Interviewer: The target is a DNA-directed RNA polymerase, possibly just one domain of it: MFYLIDVKEKVGVEAQKIKENIRESIEESLEATHTREENGIFLGVTEIKKVGESGDILPEKPEIYFNVEYTALFFQPVPGEILYGTVVDVAEFGPFVRIGPIDALAHISQITAEKMTYNPQQDVIASKDNKLVIQAGDMAIACVANASISKDRMRVNLTMRADGLGLLKWLSKEKAKKKAEKGEAEGKETKAAKKGK

The starting binder is a nanobody, numbered sequentially along its chain: QVQLVESGGALVQPGGSLRLSCAASGFIPSFPKERWYRQAPGKEREWVAYIRPDWDIISYEDSVKGRFTISRDDARNTVYLQMNSLKPEDTAVYYCAKLRVGLPVKRYVSWGQGTQVTVSS

Structure prediction before any mutation:
């Protein structure tokens, strides 16, 4: 999920990095100091609302500290969340689905109840009968199974093993198949009525 | 456009080693997955290895497992294939490839020119 947070805090700016436009220096400092662990991925400052006119100097640091009020954009996937994304790659362990700023993995066992197999020659993942195929460029609807965040990266695991999840092309074919089965049942009923006459 | 240049192919004896390099230049898309392929004379191009460093995923074709190692130098935008315990069956032109999804929404593959590896016996 993408979300905005309003923050009031003291922001340290290295004296040698202070620019003519102090707001630009503050944005750079915030982008350099935010971590992924507290609120997910910091994507940037959307607005600086207020900057204190004076800065505080600490004896042990070369930084000048300003009171700043700002709004920041974060990305934090949450287990159970339903997401849209494009398959950007497939691999032995499953498809990678781009969900905003990151690529998340749907493990190959988490795609369908049917066994899926990676074909490295064709660079696709397919069911045994080739009726279900995943390749780069496909659009997927998936659920966040879990997310782990470290200082350097976020890894999100997805599942598509639930009703209403999977590739959009599969869901469209399922709807068309159900319409055709209704038409076949109506056709069989009509054919059986003719024969009974 | 991304440009890919393979290098490091040579003639070696069985049991020998080579290190192939794939340097990327030009427009480099944010595709973290990088692949090596090979093509022997009269055969179809076959996948050898890939690396996806954002997930610490590395995978190898069965016949090269334990002998080949793929790695990446992000600072130089270069992918390496270290080939050890080479066999005559490894004789091929080796290619690196990068995949992207573009407009229209399809997968597109950029290929290098290839580098020849010959294992004599």
């Amino acid at each position: 999920m993408f979300y905005l947070i309003d923050v009031k805090e003291k922001v340290g700016v290295e004296a040698q990095k202070i620019k003519e436009n102090i707001r630009e220096s503050i944005e750079e400092s915030l982008e350099a100091t935010h971590t992924r662990e507290e609120n997910g991925i910091f994507l940037g400052v959307t607005e600086i609302k207020k900057v204190g006119e004076s800065g505080d100097i600490l004896p042990e640091k070369p930084e000048i500290y300003f009171n700043v009020e700002y709004t920041a954009l974060f990305f934090q996937p949450v287990p159970g969340e339903i997401l849209y994304g494009t398959v950007v790659d497939v691999a032995e362990f499953g498809p990678f689905v781009r969900i905003g700023p990151i690529d998340a993995l749907a493990h190959i066992s988490q795609i369908t109840a049917e066994k899926m197999t990676y074909n490295p020659q064709q660079d696709v993942i397919a069911s045994k009968d080739n009726k279900l195929v995943i390749q780069a460029g496909d659009m997927a609807i998936a659920c966040v199974a879990n997310a782990s965040i470290s200082k350097d990266r976020m890894r999100v695991n997805l599942t598509m093993r639930a009703d209403g999840l999977g590739l959009l092309k599969w869901l469209s074919k399922e709807k068309a198949k159900k319409k055709a089965e209704k038409g076949e049942a109506e056709g069989k009923e009509t054919k059986a009525a003719k024969k009974g006459k | 456009q991304v440009q890919l240049v393979e290098s490091g192919g040579a003639l070696v004896q069985p049991g020998g080693s080579l290190r192939l390099s794939c340097a990327a230049s030009g427009f480099i898309p944010s595709f973290p997955k990088e692949r090596w392929y090979r093509q022997a004379p009269g055969k179809e191009r076959e996948w050898v290895a890939y690396i996806r460093p954002d997930w610490d995923i590395i995978s190898y074709e069965d016949s090269v497992k334990g002998r080949f190692t793929i790695s990446r130098d992000d600072a130089r935008n270069t992918v390496y294939l270290q080939m050890n315990s080479l066999k005559p069956e490894d004789t091929a032109v080796y290619y690196c490839a990068k995949l992207r999804v573009g407009l229209p929404v399809k997968r597109y593959v950029s290929w290098g020119q290839g580098t020849q590896v010959t294992v004599s016996s």

Where do they meet?

Designer: All structures and binding outcomes here are computed predictions, not assay measurements. The site is mostly beta strands. The target presents acidic Asp89, Asp103 and Asp123, basic Arg153 and Arg155, and hydrophobic surface around Phe93, Phe96 and Leu105. All three of the nanobody's binding loops, its CDRs, reach it.

Interviewer: The starting sequence is our working design. What happens on changing proline 32 to tyrosine and tryptophan 55 to phenylalanine?

Designer: Predicted binding is weaker. In CDR1, Pro32 only grazes target Asp103, whereas CDR2's Trp55 lies against the target's Phe96, Leu105 and Arg155 and hydrogen-bonds to the Asp103 backbone. Phenylalanine is smaller and cannot donate that bond, but the variant has no reliable placement, so the cause is uncertain.

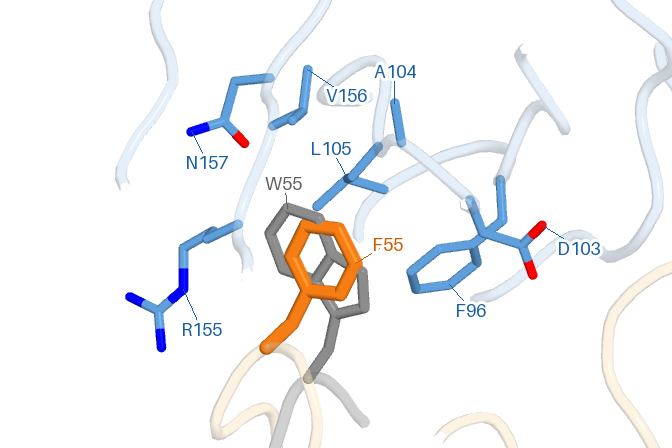
Tryptophan 55 to phenylalanine, with the old side chain gray, the new one orange, and target residues including Phe96 and Leu105 blue. Throughout, dashed lines are the polar contacts of just the one model drawn; the description keeps to bonds found in a majority of the models.

Interviewer: What about lysine 33 to histidine, tryptophan 55 to leucine and valine 105 to glutamine?

Designer: Predicted affinity falls. CDR1's Lys33 forms a salt bridge with target Asp89, and CDR3's Val105 touches target Gly137. Histidine is mostly neutral and leucine covers less surface than tryptophan. Either could matter, though the new contacts are unresolved.

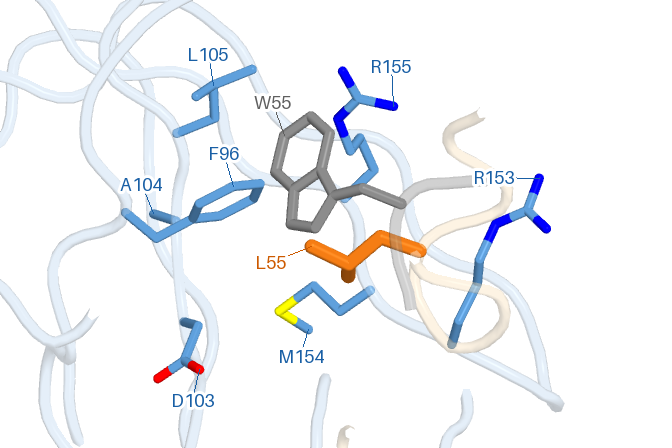
Tryptophan 55 to leucine, near target Phe96, Leu105 and Arg155.

Interviewer: And arginine 35 to lysine with leucine 99 to glutamine?

Designer: The pair is predicted to weaken binding. CDR1's Arg35 bridges target Asp89 and Asp123, while CDR3's Leu99 only brushes the target. Lysine keeps the charge, but without a dependable model of the complex neither substitution can be blamed.

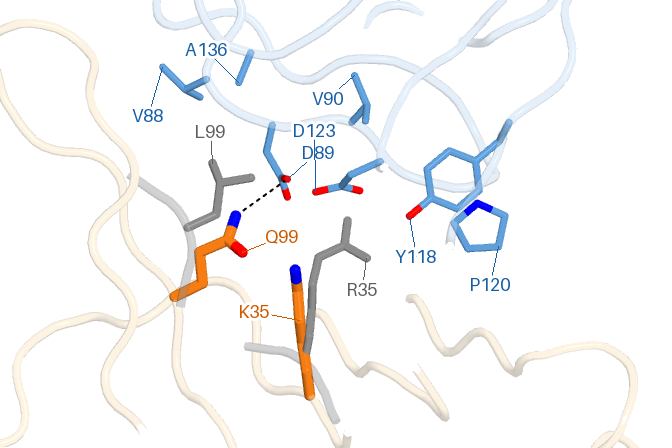
Arginine 35 to lysine and leucine 99 to glutamine, near target Val88, Asp89 and Asp123.

Interviewer: Lysine 33 to tyrosine and tyrosine 50 to arginine?

Designer: Predicted binding is weaker. The design removes a positive charge beside target Asp89 and adds one where CDR2's Tyr50 rests against target Ala91. That may suit neither surface, although the new arrangement is uncertain.

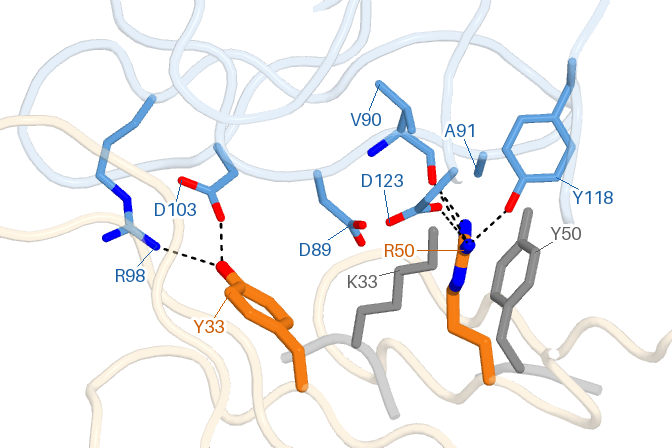
Tyrosine 50 to arginine and lysine 33 to tyrosine, near target Asp89 and Ala91.

Interviewer: How about serine 59 to asparagine and valine 105 to tyrosine?

Designer: Predicted affinity falls. CDR2's Ser59 hydrogen-bonds to target Glu92, and the binder's Val105 sits against target Gly137. Both replacements are larger and might crowd these spots, but no trustworthy structure shows it.

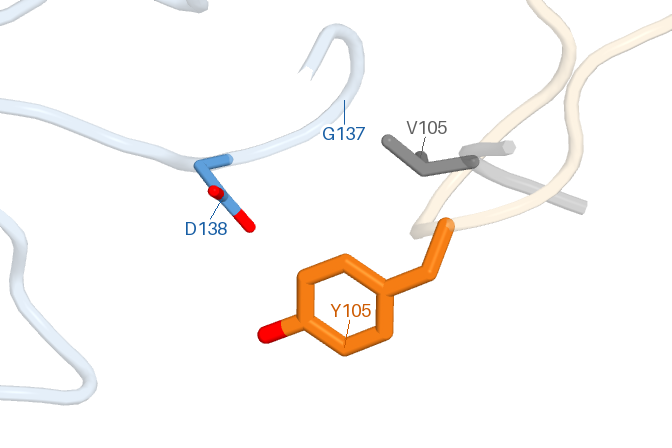
Valine 105 to tyrosine, overlaid on the working design's pose near target Gly137 and Asp138.

Interviewer: Arginine 52 to lysine, proline 53 to isoleucine and tryptophan 55 to leucine?

Designer: Predicted binding is much weaker. All three lie in CDR2. Arg52 bridges target Asp89 and Asp103, and Pro53's backbone hydrogen-bonds to target Arg153. Losing proline's rigidity along with tryptophan's broad ring may unsettle the loop, though the variant cannot be placed reliably.

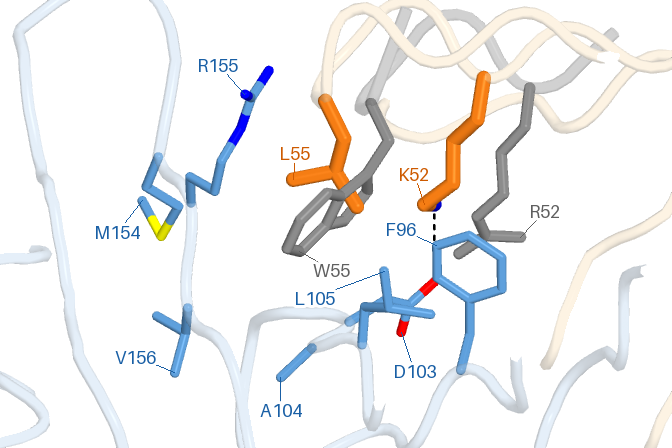
Tryptophan 55 to leucine and arginine 52 to lysine, near target Phe96, Asp103 and Leu105.

Interviewer: What about arginine 52 to lysine with arginine 107 to lysine?

Designer: That is predicted to weaken binding. Arg52 also leans on target Phe96, and CDR3's Arg107 on target Ala136. Both charges survive, so arginine's shape or hydrogen bonding may matter at one position or both. Where the lysines sit is unclear.

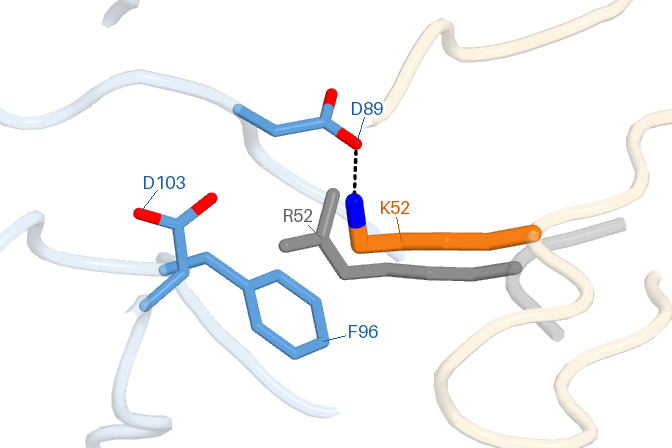
Arginine 52 to lysine, near target Asp89, Phe96 and Asp103.

Interviewer: Tyrosine 50 to leucine and arginine 52 to leucine?

Designer: Predicted affinity falls. Leucines could suit the target's Ala91 and Phe96, but they have shorter reach and offer its Asp89 no polar partner. That is an inference, since the variant's contacts are undetermined.

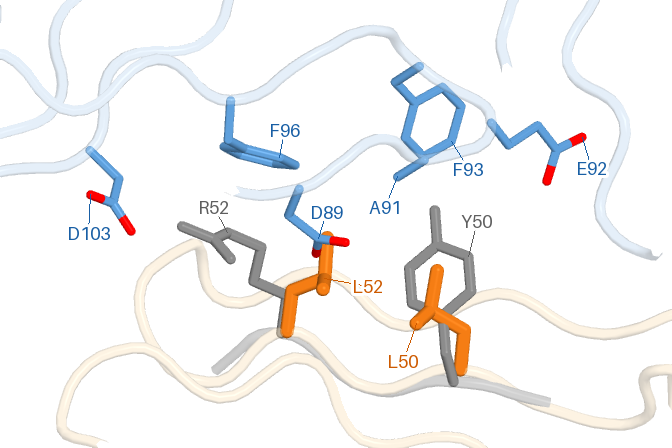
Arginine 52 and tyrosine 50 to leucine, overlaid on the working design's pose near target Asp89, Ala91 and Phe96.

Interviewer: Arginine 35 to leucine and aspartate 56 to arginine?

Designer: Predicted binding is weaker, so the starting sequence remains the working design. CDR2's Asp56 pairs with target Arg153 and Arg155. Reversing its charge plausibly brings repulsion, though the geometry is uncertain and position 35 changes too.

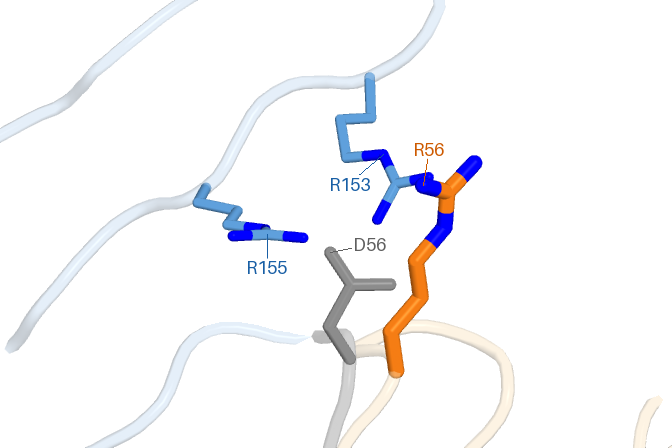
Aspartate 56 to arginine, overlaid on the working design's pose near target Arg153 and Arg155.

Interviewer: And arginine 35 to tryptophan with tyrosine 108 to threonine?

Designer: Predicted affinity rises, and this becomes the working design. Arg35's bridges to target Asp89 and Asp123 disappear, and neither Trp35 nor CDR3's position 108 holds a lasting target contact. Elsewhere, the binder's Val101 gains contact with target Arg98, and its Val105 moves from target Gly137 to Thr86. CDR3 may settle differently, but the contacts don't clearly explain the gain.

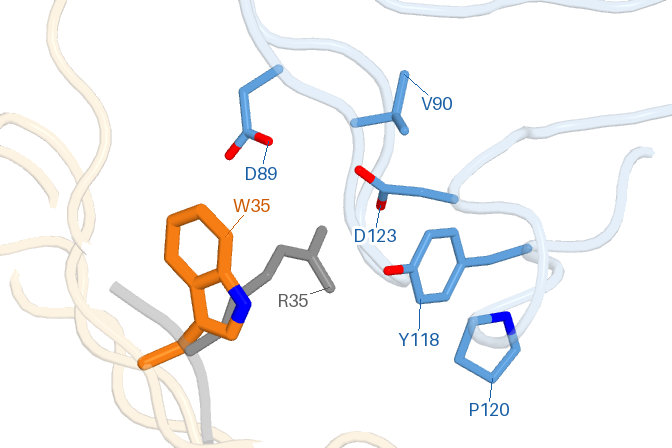
Arginine 35 to tryptophan, near target Asp89, Tyr118 and Asp123.

Interviewer: From there, arginine 52 to tyrosine and aspartate 54 to glutamate?

Designer: Predicted binding is weaker. Tyr52 trades arginine's salt bridges for a hydrogen bond to target Asp89 and added contact with Ala91. CDR2's Glu54 reaches target Arg36 and Met154 but gives up a backbone hydrogen bond to Arg155, and the binder's Trp55 loses its bond to target Asp103. The losses may outweigh the gains, and neither substitution is kept.

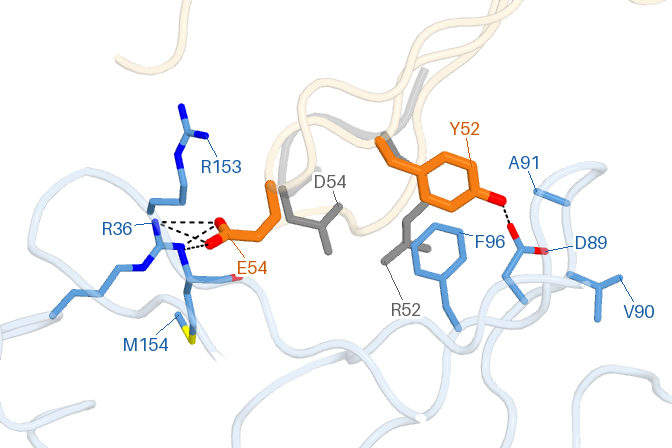
Arginine 52 to tyrosine and aspartate 54 to glutamate, near target Arg36, Asp89, Phe96 and Met154.

Interviewer: Lysine 33 to arginine, arginine 52 to tyrosine and isoleucine 57 to leucine?

Designer: Together they are predicted to strengthen binding, and all enter the working design. Arg33 keeps the bridge to target Asp89 and adds a hydrogen bond to the Val90 backbone. Tyr52 bonds to target Asp89 and nestles against Ala91, Phe93 and Phe96, while CDR2's Leu57 retains contact with target Phe93. The CDR3 backbone also gains hydrogen bonds to target Arg98. Tyrosine appears in the previous design too, so the accompanying substitutions seem to make the difference.

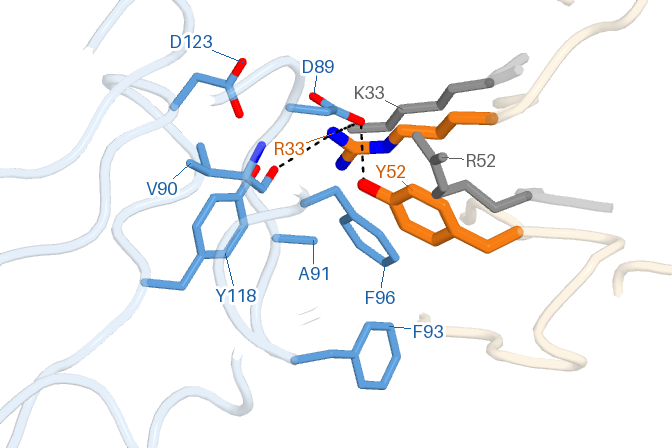
Arginine 52 to tyrosine and lysine 33 to arginine, near target Asp89, Val90, Phe93 and Phe96.

Interviewer: What about tyrosine 50 to tryptophan, tyrosine 52 to phenylalanine and arginine 107 to histidine?

Designer: Predicted affinity falls sharply. In the working design, Arg107 now bridges target Asp89 and bonds to the Val88 backbone. Removing it and Tyr52's hydroxyl probably leaves target Asp89 short of partners, while tryptophan may crowd target Ala91 and Phe93. No credible placement emerges to check this.

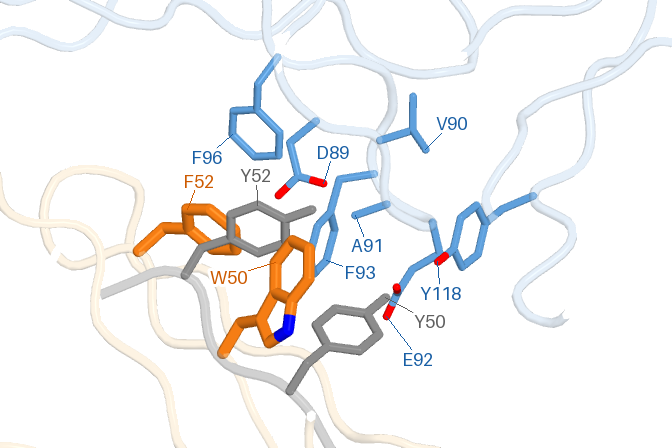
Tyrosine 52 to phenylalanine and tyrosine 50 to tryptophan, near target Asp89, Ala91 and Phe93.

Interviewer: Tryptophan 55 to phenylalanine and arginine 107 to leucine?

Designer: Predicted binding is far weaker. Phe55 covers much the same patch as tryptophan. Leu107, however, merely skims target Val88, losing arginine's salt bridge and hydrogen bond, and the binder's Gly102 loses its bond to target Arg98. This points toward position 107 without isolating it.

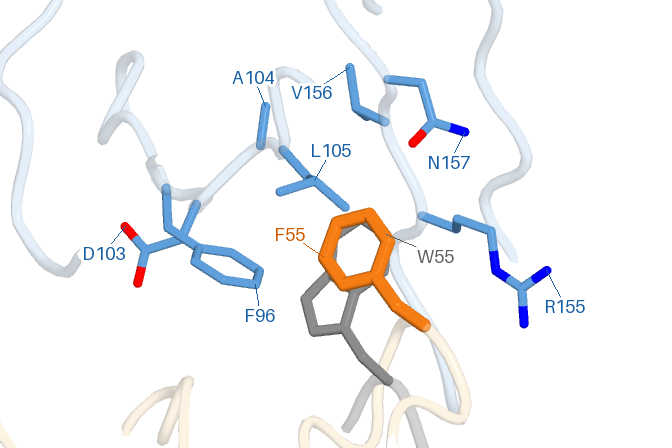
Tryptophan 55 to phenylalanine, near target Phe96, Ala104, Leu105 and Arg155.

Interviewer: Proline 32 to isoleucine and glycine 102 to aspartate?

Designer: Predicted binding is stronger, and both join the working design. Where Pro32 has no persistent contact, Ile32 reaches target Phe96 and Asp103, plausibly extending the buried surface. In CDR3, Asp102 loses glycine's backbone bond to target Arg98 and hardly meets it, while neighboring Leu103 replaces Val105 against target Thr86. The contacts suggest isoleucine helps, but the effects cannot be separated.

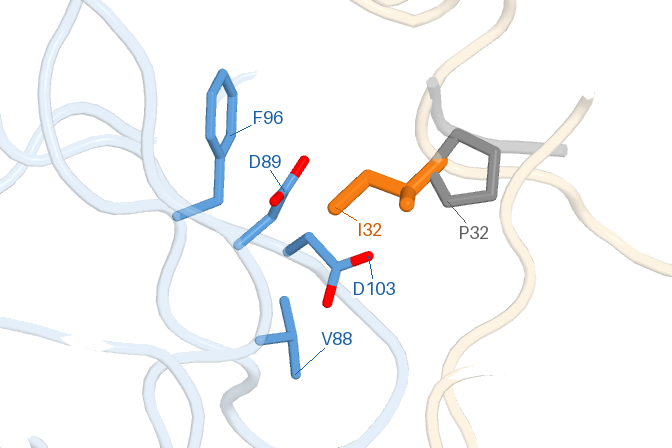
Proline 32 to isoleucine, near target Phe96 and Asp103.

Interviewer: Arginine 33 to lysine, tyrosine 52 to arginine and proline 53 to serine?

Designer: These are predicted to weaken binding greatly. Arg52 regains its bridges to target Asp89 and Asp103, and Ser53's backbone bonds to target Arg153. But tyrosine's contacts with target Ala91 and Phe93 vanish, Lys33 misses the target's Val90 backbone, and the binder's Ile32 loses its contacts. Close fit seems to count for more here than extra salt bridges.

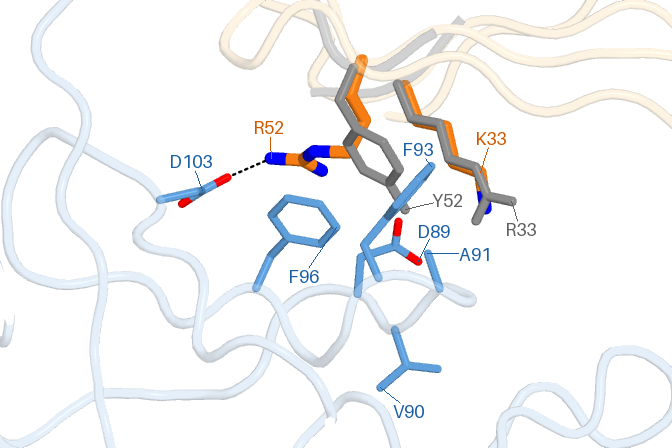
Tyrosine 52 to arginine and arginine 33 to lysine, near target Asp89, Val90, Phe93 and Asp103.

Interviewer: Aspartate 54 to glutamate and tryptophan 55 to aspartate?

Designer: Predicted affinity falls steeply, so the working design stands. Glu54 loses the backbone bond to target Arg155, Asp55 scarcely reaches target Phe96 and Arg155, and the binder's Ile32 disengages. A small, charged side chain is probably a poor cover for this largely hydrophobic patch.

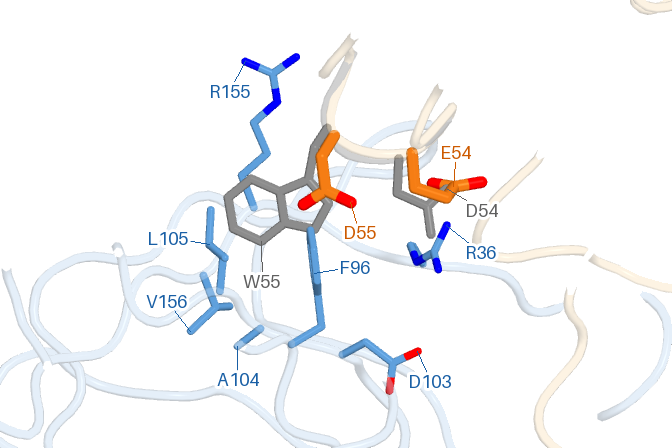
Tryptophan 55 to aspartate and aspartate 54 to glutamate, near target Phe96, Leu105 and Arg155.

Interviewer: Which design is best overall?

Designer: The working design as it now stands: QVQLVESGGALVQPGGSLRLSCAASGFIPSFIREWWYRQAPGKEREWVAYIYPDWDLISYEDSVKGRFTISRDDARNTVYLQMNSLKPEDTAVYYCAKLRVDLPVKRTVSWGQGTQVTVSS

It carries Ile32, Arg33, Trp35, Tyr52, Leu57, Asp102 and Thr108. Its predicted binding is far stronger than the starting design's, and its interface is modelled with confidence.

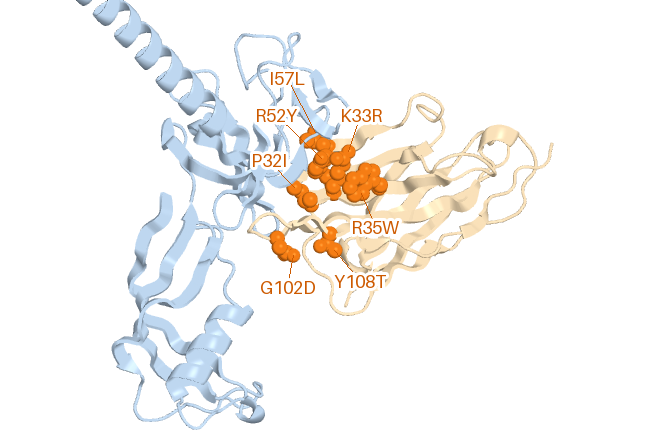
The whole final complex, with the target pale blue, the binder pale orange and side chains that differ from the start as orange spheres.

Interviewer: What does this target want from a binder?

Designer: The predictions favor covering its hydrophobic surface while giving its Asp89 polar partners. On the binder, that means a broad aromatic Trp55 over target Phe96 and Leu105, with aliphatic Ile32 and Leu57 against target Phe96 and Phe93, respectively. Tyr52 serves both needs, with its ring and its hydroxyl. Arg33 and Arg107 each pair with target Asp89 and hydrogen-bond to the nearby backbone.

Around that core, they favor acidic Asp56 facing target Arg153 and Arg155, the hydroxyls of Tyr50 and Ser59 facing target Glu92, and nonpolar Val101 and Leu103 against target Val88 and Thr86.

They disfavor designs that shrink the binder's Trp55, lengthen Asp54, reverse the charge of Asp56 or replace Arg107. Salt bridges at positions 35 and 52 appear dispensable. Since every design changes several residues, each single-position preference remains an inference.